Interface mutations in a minibinder against a Salinibacter CheY-like chemotaxis protein

Target sequence: MSSENRPTVLFVDDNQEARFLLEKMLEGTCEVVSAGSAEEALEVLSKRFGGEPPDLFLLDIRLPGSRSGAELLHLLQDFGLAEEVPAVALTTYAGPGDREGLLEEGFDEYVSKPFSREELIGALRRALRPADACRAGLQ

Starting binder, 81 residues: PPGLSKEDYEEFLKRIYKLAKKYGIDITEEYKEVLKQIRKGNYEKAKEILKKLVEKHGEGNPADLFAQLVVFMEEYKAEQQ

Modelled complex:
């Protein structure tokens, strides 16, 4: 009917408790689709999004297995799935060098753990395209 | 958009308790007391108990999740004032 559909966030974090929490925090703001691994994230993109990207990637840097969140971002870029999609890193802050590295990897924003809802919302507001931020009510 | 409900805090706490048990960390008494205080709306006292758990258990799971819950309770308390 109207353009009131909320933007979609693909959240990748292996921690079930983190996924539960993030989905609850953003309920009513964004449609959160989550995955527990890089492999699951690719499956979700293929099945749920039909090969089209979500409106934002929210990637935990520390993923178990063969690929970190940064490596996942690179893979998404290589497949053409991250073109013009903002990416936000969730990370344990360790220092300025880690920040610079994340920005060099292609992340547009980052959120240090532990984070408040205000900090998360602020990062999403800054990373989302203006139209998507408006749809989320995050002006 | 609204933040976490009381029920959301309780569910998150329950998940953390189960995770702690997987790591061999017994927080049964703290879990019961935090849950009791959340149900009463005494978020400041619940926060104090969780902060002690963070201090006691240091880094990694489940202490990282305790720290996350503390941050959320501080945010919730500020909104109530």
């Amino acid at each position: 009917m109207s353009s009131e559909n909320r933007p979609t966030v693909l959240f990748v974090d292996d921690n079930q408790e983190a996924r539960f929490l993030l989905e609850k925090m953003l309920e009513g703001t964004c449609e959160v689709v989550s995955a527990g691994s890089a492999e699951e994230a690719l499956e979700v993109l293929s099945k749920r999004f039909g090969g089209e990207p979500p409106d934002l990637f929210l990637l935990d840097i520390r993923l178990p297995g063969s690929r970190s969140g940064a490596e996942l971002l690179h893979l998404l870029q290589d497949f053409g799935l991250a073109e013009e999609v903002p990416a936000v890193a969730l990370t344990t802050y360790a220092g300025p060098g880690d920040r610079e590295g994340l920005l060099e990897e292609g992340f547009d924003e980052y959120v240090s753990k532990p984070f408040s809802r205000e900090e998360l919302i602020g990062a999403l507001r800054r990373a989302l395209r203006p139209a998507d931020a408006c749809r989320a009510g995050l002006q | 958009p609204p933040g976490l409900s009381k029920e959301d805090y309780e569910e998150f706490l329950k998940r953390i308790y189960k995770l702690a048990k997987k790591y061999g960390i017994d927080i049964t008494e703290e879990y019961k007391e935090v849950l009791k205080q959340i149900r009463k709306g005494n978020y400041e006292k619940a926060k104090e108990i969780l902060k002690k758990l963070v201090e006691k258990h240091g880094e990694g799971n489940p202490a990282d999740l305790f720290a996350q819950l503390v941050v959320f309770m501080e945010e919730y308390k500020a909104e109530q004032q």

The site on the CheY-like protein comprised a helical face bearing Glu17, Phe20, Leu21, Lys24 and Met25, and a loop, Pro114 to Ser116, leading into a helix at Arg117 and Glu118. Binder helix 1 met the helical face through Asp8, Glu11, Phe12 and Arg15, joined by Leu4 from the preceding loop. Binder helix 4 spanned both regions through Leu65, Gln68, Val71, Phe72 and Glu75.

All structures were computer models, and the effects on binding were predicted from them rather than measured. Each trial was built on and compared with the best design up to that point, termed the parent.

Trial 1. His57→Tyr/Ala67→Arg was predicted to be beneficial. On binder helix 4, Ala67 had only grazed target Pro114, whereas the longer arginine packed against it. Position 57, in helix 3, made no steady target contact with either side chain, and binder Arg15 lost its contact with target Glu17. Better coverage of the proline ring may explain the gain, although the mutations were not tested separately. Both were carried forward.

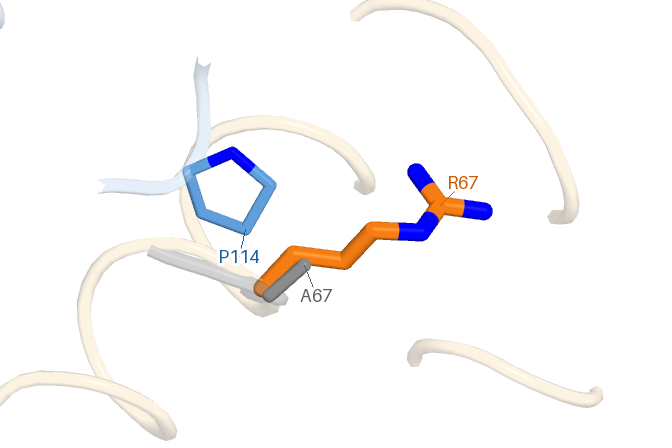
Ala67→Arg beside target Pro114, with the old side chain in gray, the new one in orange and the target residue in blue. Here and below, any dashes link polar atoms that lie close in one sampled model; the text follows the consensus of the predictions, so the two can differ.

Trial 2. Tyr9→Gln/Gln68→Asn weakened the modelled interaction. Gln68, on helix 4, had rested against target Leu21, Pro114 and Phe115 and hydrogen-bonded to the Phe115 backbone. Asparagine, one methylene shorter, kept the hydrogen bond but packed only against Pro114, and binder Phe72 lost contact with target Phe115 and Ser116. Position 9, in helix 1, had no steady target contact before or after, so the shorter reach at 68 was the likelier cause.

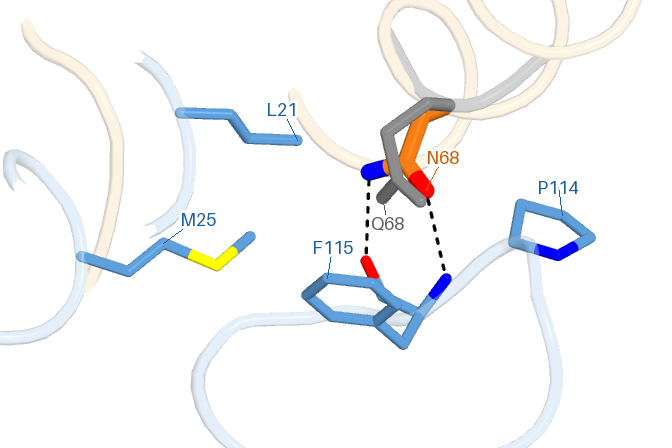
Gln68→Asn with target Leu21, Met25, Pro114 and Phe115.

Trial 3. Pro2→Lys/Gly3→Lys/Arg67→Leu was computed to be strongly unfavorable. In the parent's N-terminal loop, Pro2 lay against target Arg117 and Gly3 brushed it, while Arg67 covered target Pro114. The variant could not be placed reliably on the target, so its contacts were unknown. Repulsion between the new lysines and Arg117 was plausible, but could not be separated from the change at 67.

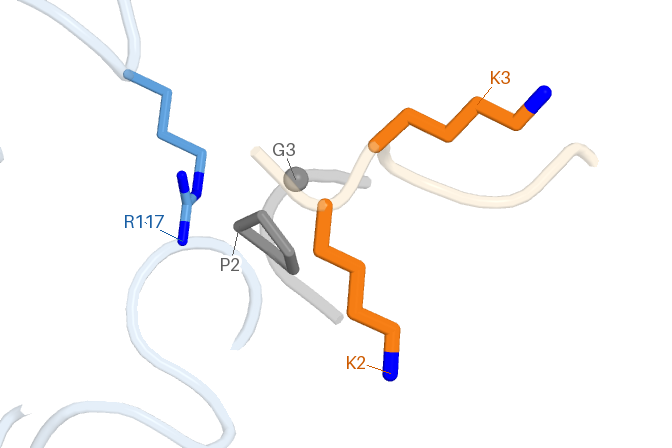
Pro2→Lys/Gly3→Lys near target Arg117.

Trial 4. With Gln68→Asn alone, predicted binding was much weaker. No dependable complex was obtained, and here the loss could be assigned to position 68. Glutamine's length probably let it reach the target Phe115 backbone while also lying against Leu21. The contacts did not explain why the penalty had been smaller alongside Tyr9→Gln.

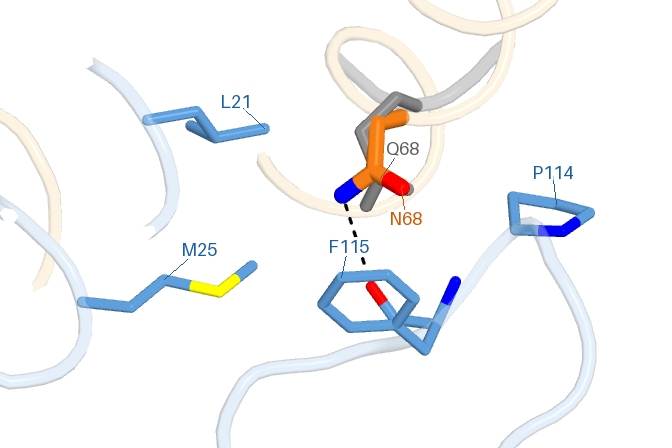
Gln68→Asn among target Leu21, Met25, Pro114 and Phe115.

Trial 5. Leu19→Phe/Gln68→Asn was predicted to be highly deleterious. Leu19, on binder helix 1, had contacted target Glu17, but the variant's binding arrangement was uncertain. Because Asn68 alone had produced a similar result, the trial revealed little about phenylalanine at 19.

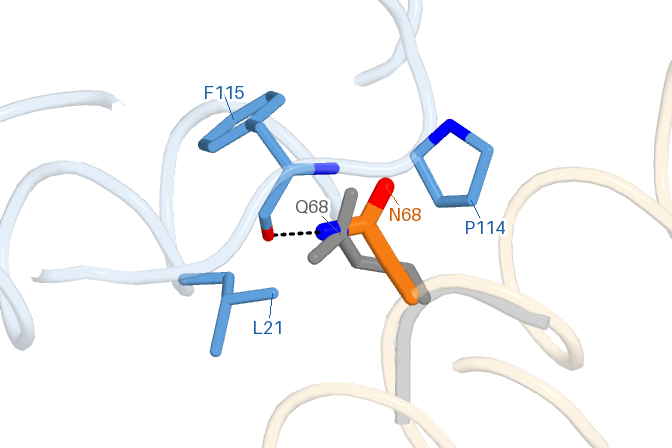
Gln68→Asn with target Leu21, Pro114 and Phe115.

Trial 6. Gln68→Asn/Phe72→Trp was expected to give a much weaker binder. Phe72, one helical turn from Gln68, had bridged target Leu21, Met25, Phe115 and Ser116. The variant had no well-defined position on the target. A larger ring thus failed to compensate for the shortened amide side chain, though its own effect remained unresolved.

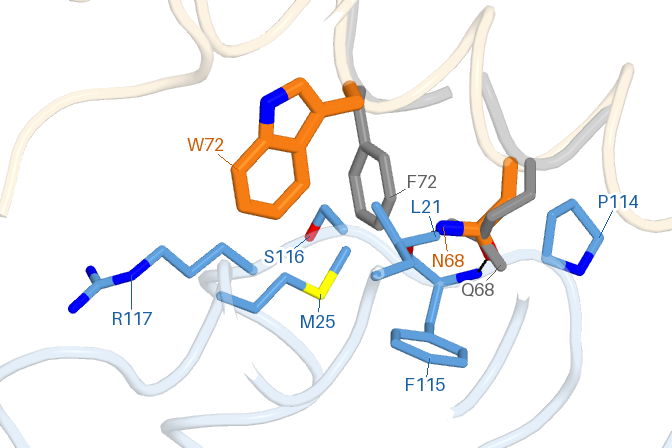
Gln68→Asn/Phe72→Trp with target Leu21, Met25 and Pro114 through Arg117.

Trial 7. Arg67→Ser/Gln68→Ser made the modelled interaction far weaker. Both parent residues had packed against target Pro114, with Gln68 also bonding to the target backbone. New contacts could not be assigned with confidence. Serine can form hydrogen bonds, but was probably too short to span the gap from helix 4 to this loop.

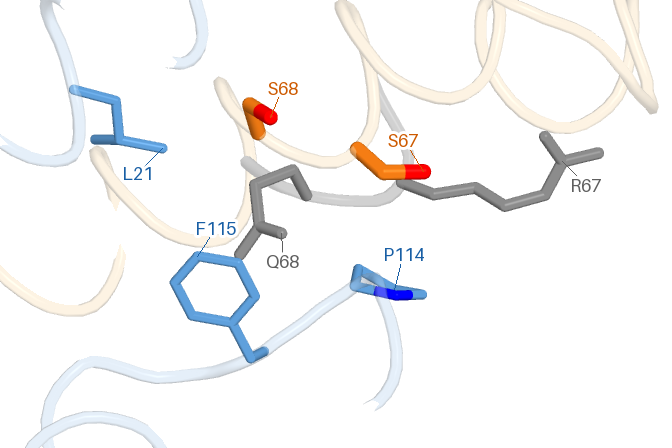
Arg67→Ser/Gln68→Ser with target Leu21, Pro114 and Phe115.

Trial 8. Pro2→Lys/Leu19→Phe/Gln68→Asn was computed to be very unfavorable. The mutations replaced residues facing target Arg117, Glu17 and the Pro114 loop, respectively, and left no trustworthy docking geometry. Asn68 could have accounted for the loss by itself, so the other mutations could not be judged. The design from trial 1 remained the parent.

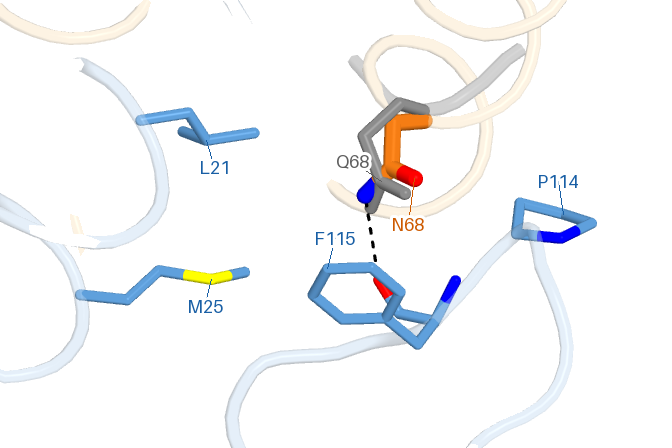
Gln68→Asn beside target Leu21, Met25, Pro114 and Phe115.

Trial 9. With Leu19→Phe/Leu65→Tyr/Lys77→Met, predicted binding was stronger. Leu65, on helix 4, had packed only against target Glu17. Tyrosine kept that contact and extended to target Asn15, adding both packing and a hydrogen bond. Binder Phe19 retained the contact with Glu17, and binder Ile16 gained one, while position 77 on helix 4 stayed out of steady contact. A ring tipped with a hydroxyl plausibly suited this polar patch better than leucine did, but no mutation was isolated. All three entered the parent.

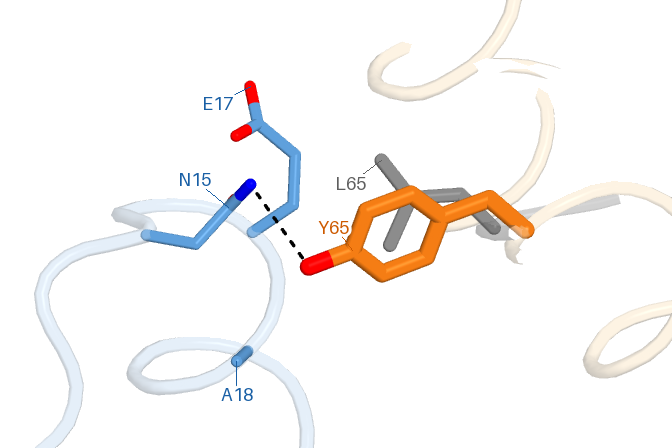
Leu65→Tyr with target Asn15, Glu17 and Ala18.

Trial 10. Leu4→Trp was predicted to be deleterious. In the parent, this loop residue had contacted target Leu21, and tryptophan reached Lys24 as well. Elsewhere, however, the backbone hydrogen bond from binder Pro2 to target Arg117 disappeared, as did the contacts of binder Ile16 with target Glu17 and binder Phe72 with target Ser116. Accommodating the bulky indole may have shifted the binder at the expense of the wider interface.

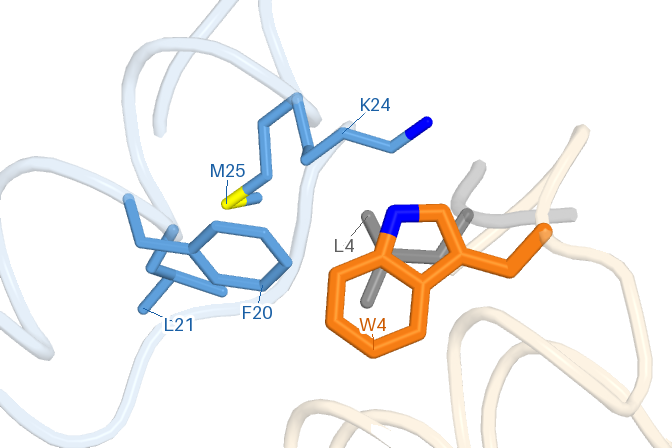
Leu4→Trp with target Phe20, Leu21, Lys24 and Met25.

Trial 11. Phe72→Ile made the modelled interaction much stronger. Isoleucine kept the hydrophobic contacts with target Leu21 and Met25 but gave up those with Phe115 and Ser116. Binder Tyr65 gained a contact with target Ala18, while binder Pro2 lost its hydrogen bond to target Arg117. The smaller, branched side chain may have let helix 4 settle more favorably, suggesting that fit mattered more than the breadth of contact. This variant became the parent.

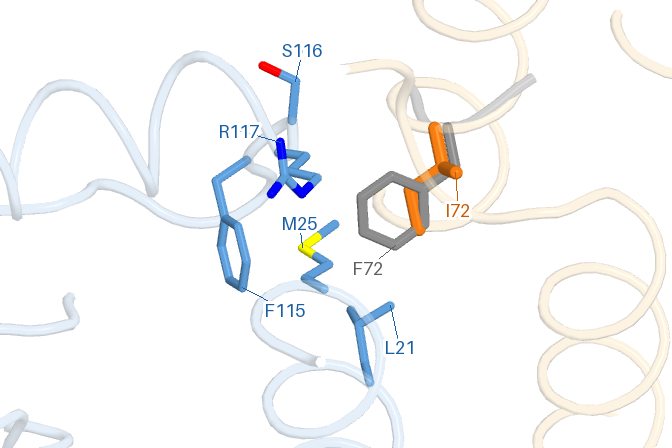
Phe72→Ile with target Leu21, Met25, Phe115, Ser116 and Arg117.

Trial 12. Asp8→Pro/Phe12→Ser was expected to yield a far weaker binder. On helix 1, Asp8 had formed a salt bridge with target Lys24, and Phe12 had lain across target Glu17, Phe20 and Leu21. The variant could not be docked with confidence. Loss of the charge pair, loss of the aromatic surface and distortion of the helix by proline were all possible causes.

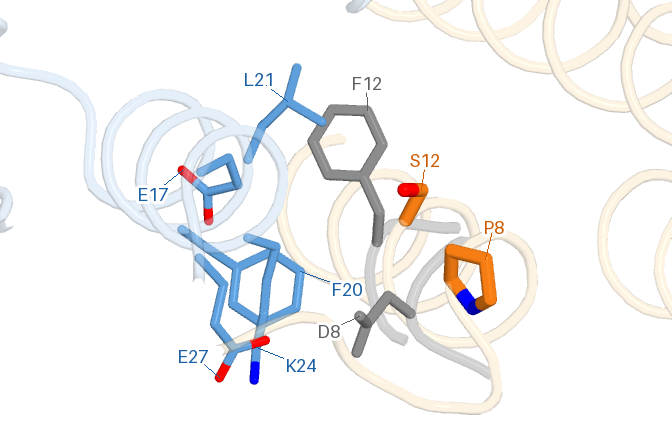
Asp8→Pro/Phe12→Ser overlaid on the parent's pose, with target Glu17, Phe20, Leu21, Lys24 and Glu27.

Trial 13. Pro1→Asp/Tyr65→His/Val71→Phe was computed to be strongly unfavorable. At the N terminus, Asp1 turned a marginal contact with target Arg117 into a salt bridge. His65 kept the hydrogen bond to target Asn15 but no longer reached Ala18, and Phe71, on helix 4, retained target Pro114 and Phe115 but lost Ser116. Binder Ile16 also left target Glu17. Poorer packing apparently outweighed both the new salt bridge and the separation of binder Asp8 from the like-charged target Glu27.

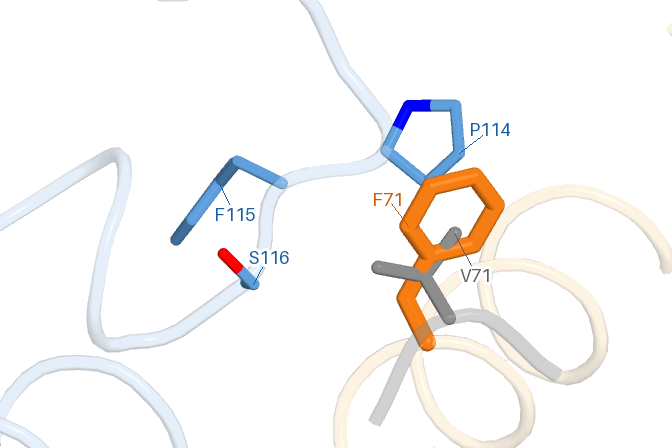
Val71→Phe with target Pro114, Phe115 and Ser116.

Trial 14. Asp8→Leu/Arg15→Ser/Tyr65→Ser left predicted binding much weaker. Leu8 still touched target Lys24 but could not pair with its charge. On helix 1, Ser15 lost arginine's packing against target Phe20 and merely grazed Glu17. Ser65 kept only a glancing contact with target Asn15, without the hydrogen bond, and binder Leu4 came away from target Leu21 and Lys24. With losses on both helices, no single cause could be assigned.

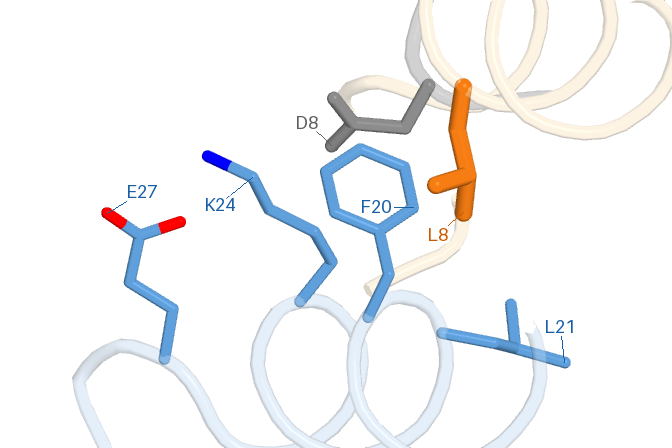
Asp8→Leu with target Phe20, Leu21, Lys24 and Glu27.

Trial 15. Phe12→Ile was predicted to be highly deleterious. Isoleucine still met target Phe20 and Leu21 but no longer Glu17. Binder Ile16 also lost Glu17 and binder Leu4 lost Leu21, although binder Gln68 regained packing against target Phe115. The substitution favored at position 72 thus had the opposite effect here, perhaps because a broad, flat ring was needed to seat helix 1 across the target helix.

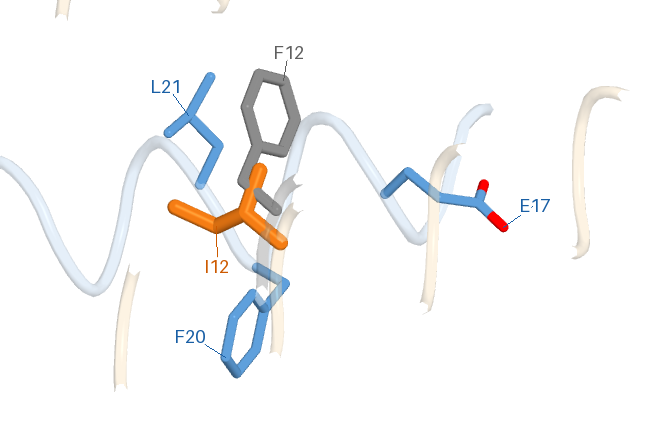
Phe12→Ile with target Glu17, Phe20 and Leu21.

Trial 16. After Gly3→Glu/Asp8→Trp/Val71→Ser, the modelled interaction was far weaker. In the parent, Gly3 had skimmed target Arg117, Asp8 had paired with target Lys24, and Val71 had rested on the target loop from Pro114 to Ser116. The variant's placement was too uncertain to show whether Glu3 reached Arg117. Removing both a salt bridge and a compact hydrophobic side chain was a reasonable explanation for the loss.

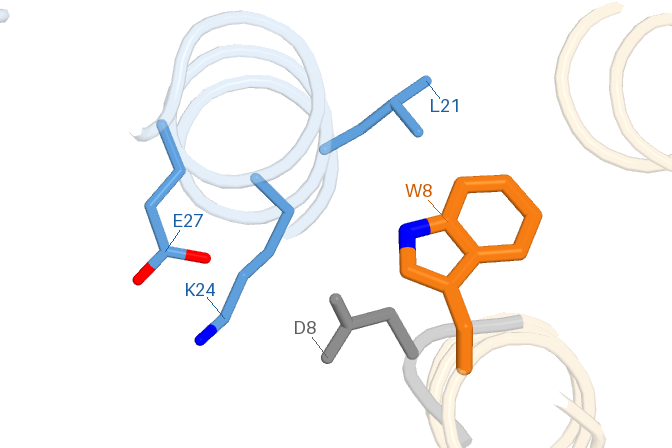
Asp8→Trp overlaid on the parent's pose, with target Leu21, Lys24 and Glu27.

Trial 17. Tyr65→Lys was computed to be very unfavorable. Tyrosine had packed against target Asn15, Glu17 and Ala18 and hydrogen-bonded to Asn15, whereas the lysine variant gave no reliable complex. Despite the nearby acidic Glu17, a flexible cation apparently could not replace the rigid ring and its hydroxyl. The parent was retained.

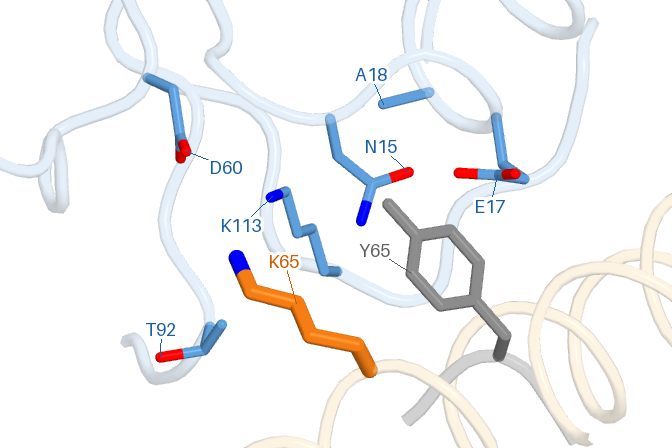
Tyr65→Lys overlaid on the parent's pose, with target Asn15, Glu17, Ala18, Asp60, Thr92 and Lys113.

The best design overall came from trial 11 and carried Leu19→Phe/His57→Tyr/Leu65→Tyr/Ala67→Arg/Phe72→Ile/Lys77→Met. Its interface was modelled with confidence, and it was expected to be a much stronger binder than the starting design.

Final sequence: PPGLSKEDYEEFLKRIYKFAKKYGIDITEEYKEVLKQIRKGNYEKAKEILKKLVEKYGEGNPADYFRQLVVIMEEYMAEQQ

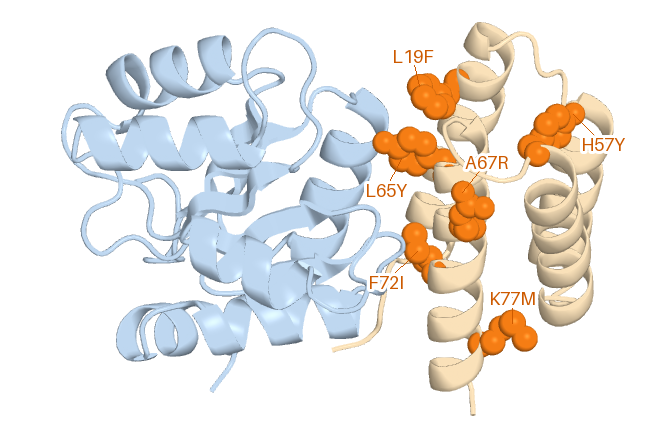
The final complex, with the target in pale blue, the binder in pale orange and side chains that differ from the start as orange spheres.

For this target, the predictions favored closely fitted side chains on two binder helices. On helix 4, they favored tyrosine at 65 to bond with target Asn15, glutamine at 68 to span target Leu21 and the Phe115 backbone, and a branched aliphatic isoleucine at 72 against target Leu21 and Met25. On helix 1, they favored an aromatic ring at 12 across target Glu17, Phe20 and Leu21. A single mutation supported each of these preferences. Support for an acid at 8 opposite target Lys24, arginine at 67 over target Pro114 and a compact valine at 71 came only from combined mutations. Binder Glu75 hydrogen-bonded to the backbone of target Arg117 and Glu118 but was never varied, and the individual contributions of binder Phe19, Tyr57 and Met77 remained unknown.

The predictions argued against shortening binder Gln68, trading the ring at 12 for isoleucine or that at 65 for lysine, and placing bulky aromatics at 4 or 72. An added local contact or salt bridge was not enough when packing was lost elsewhere in the interface.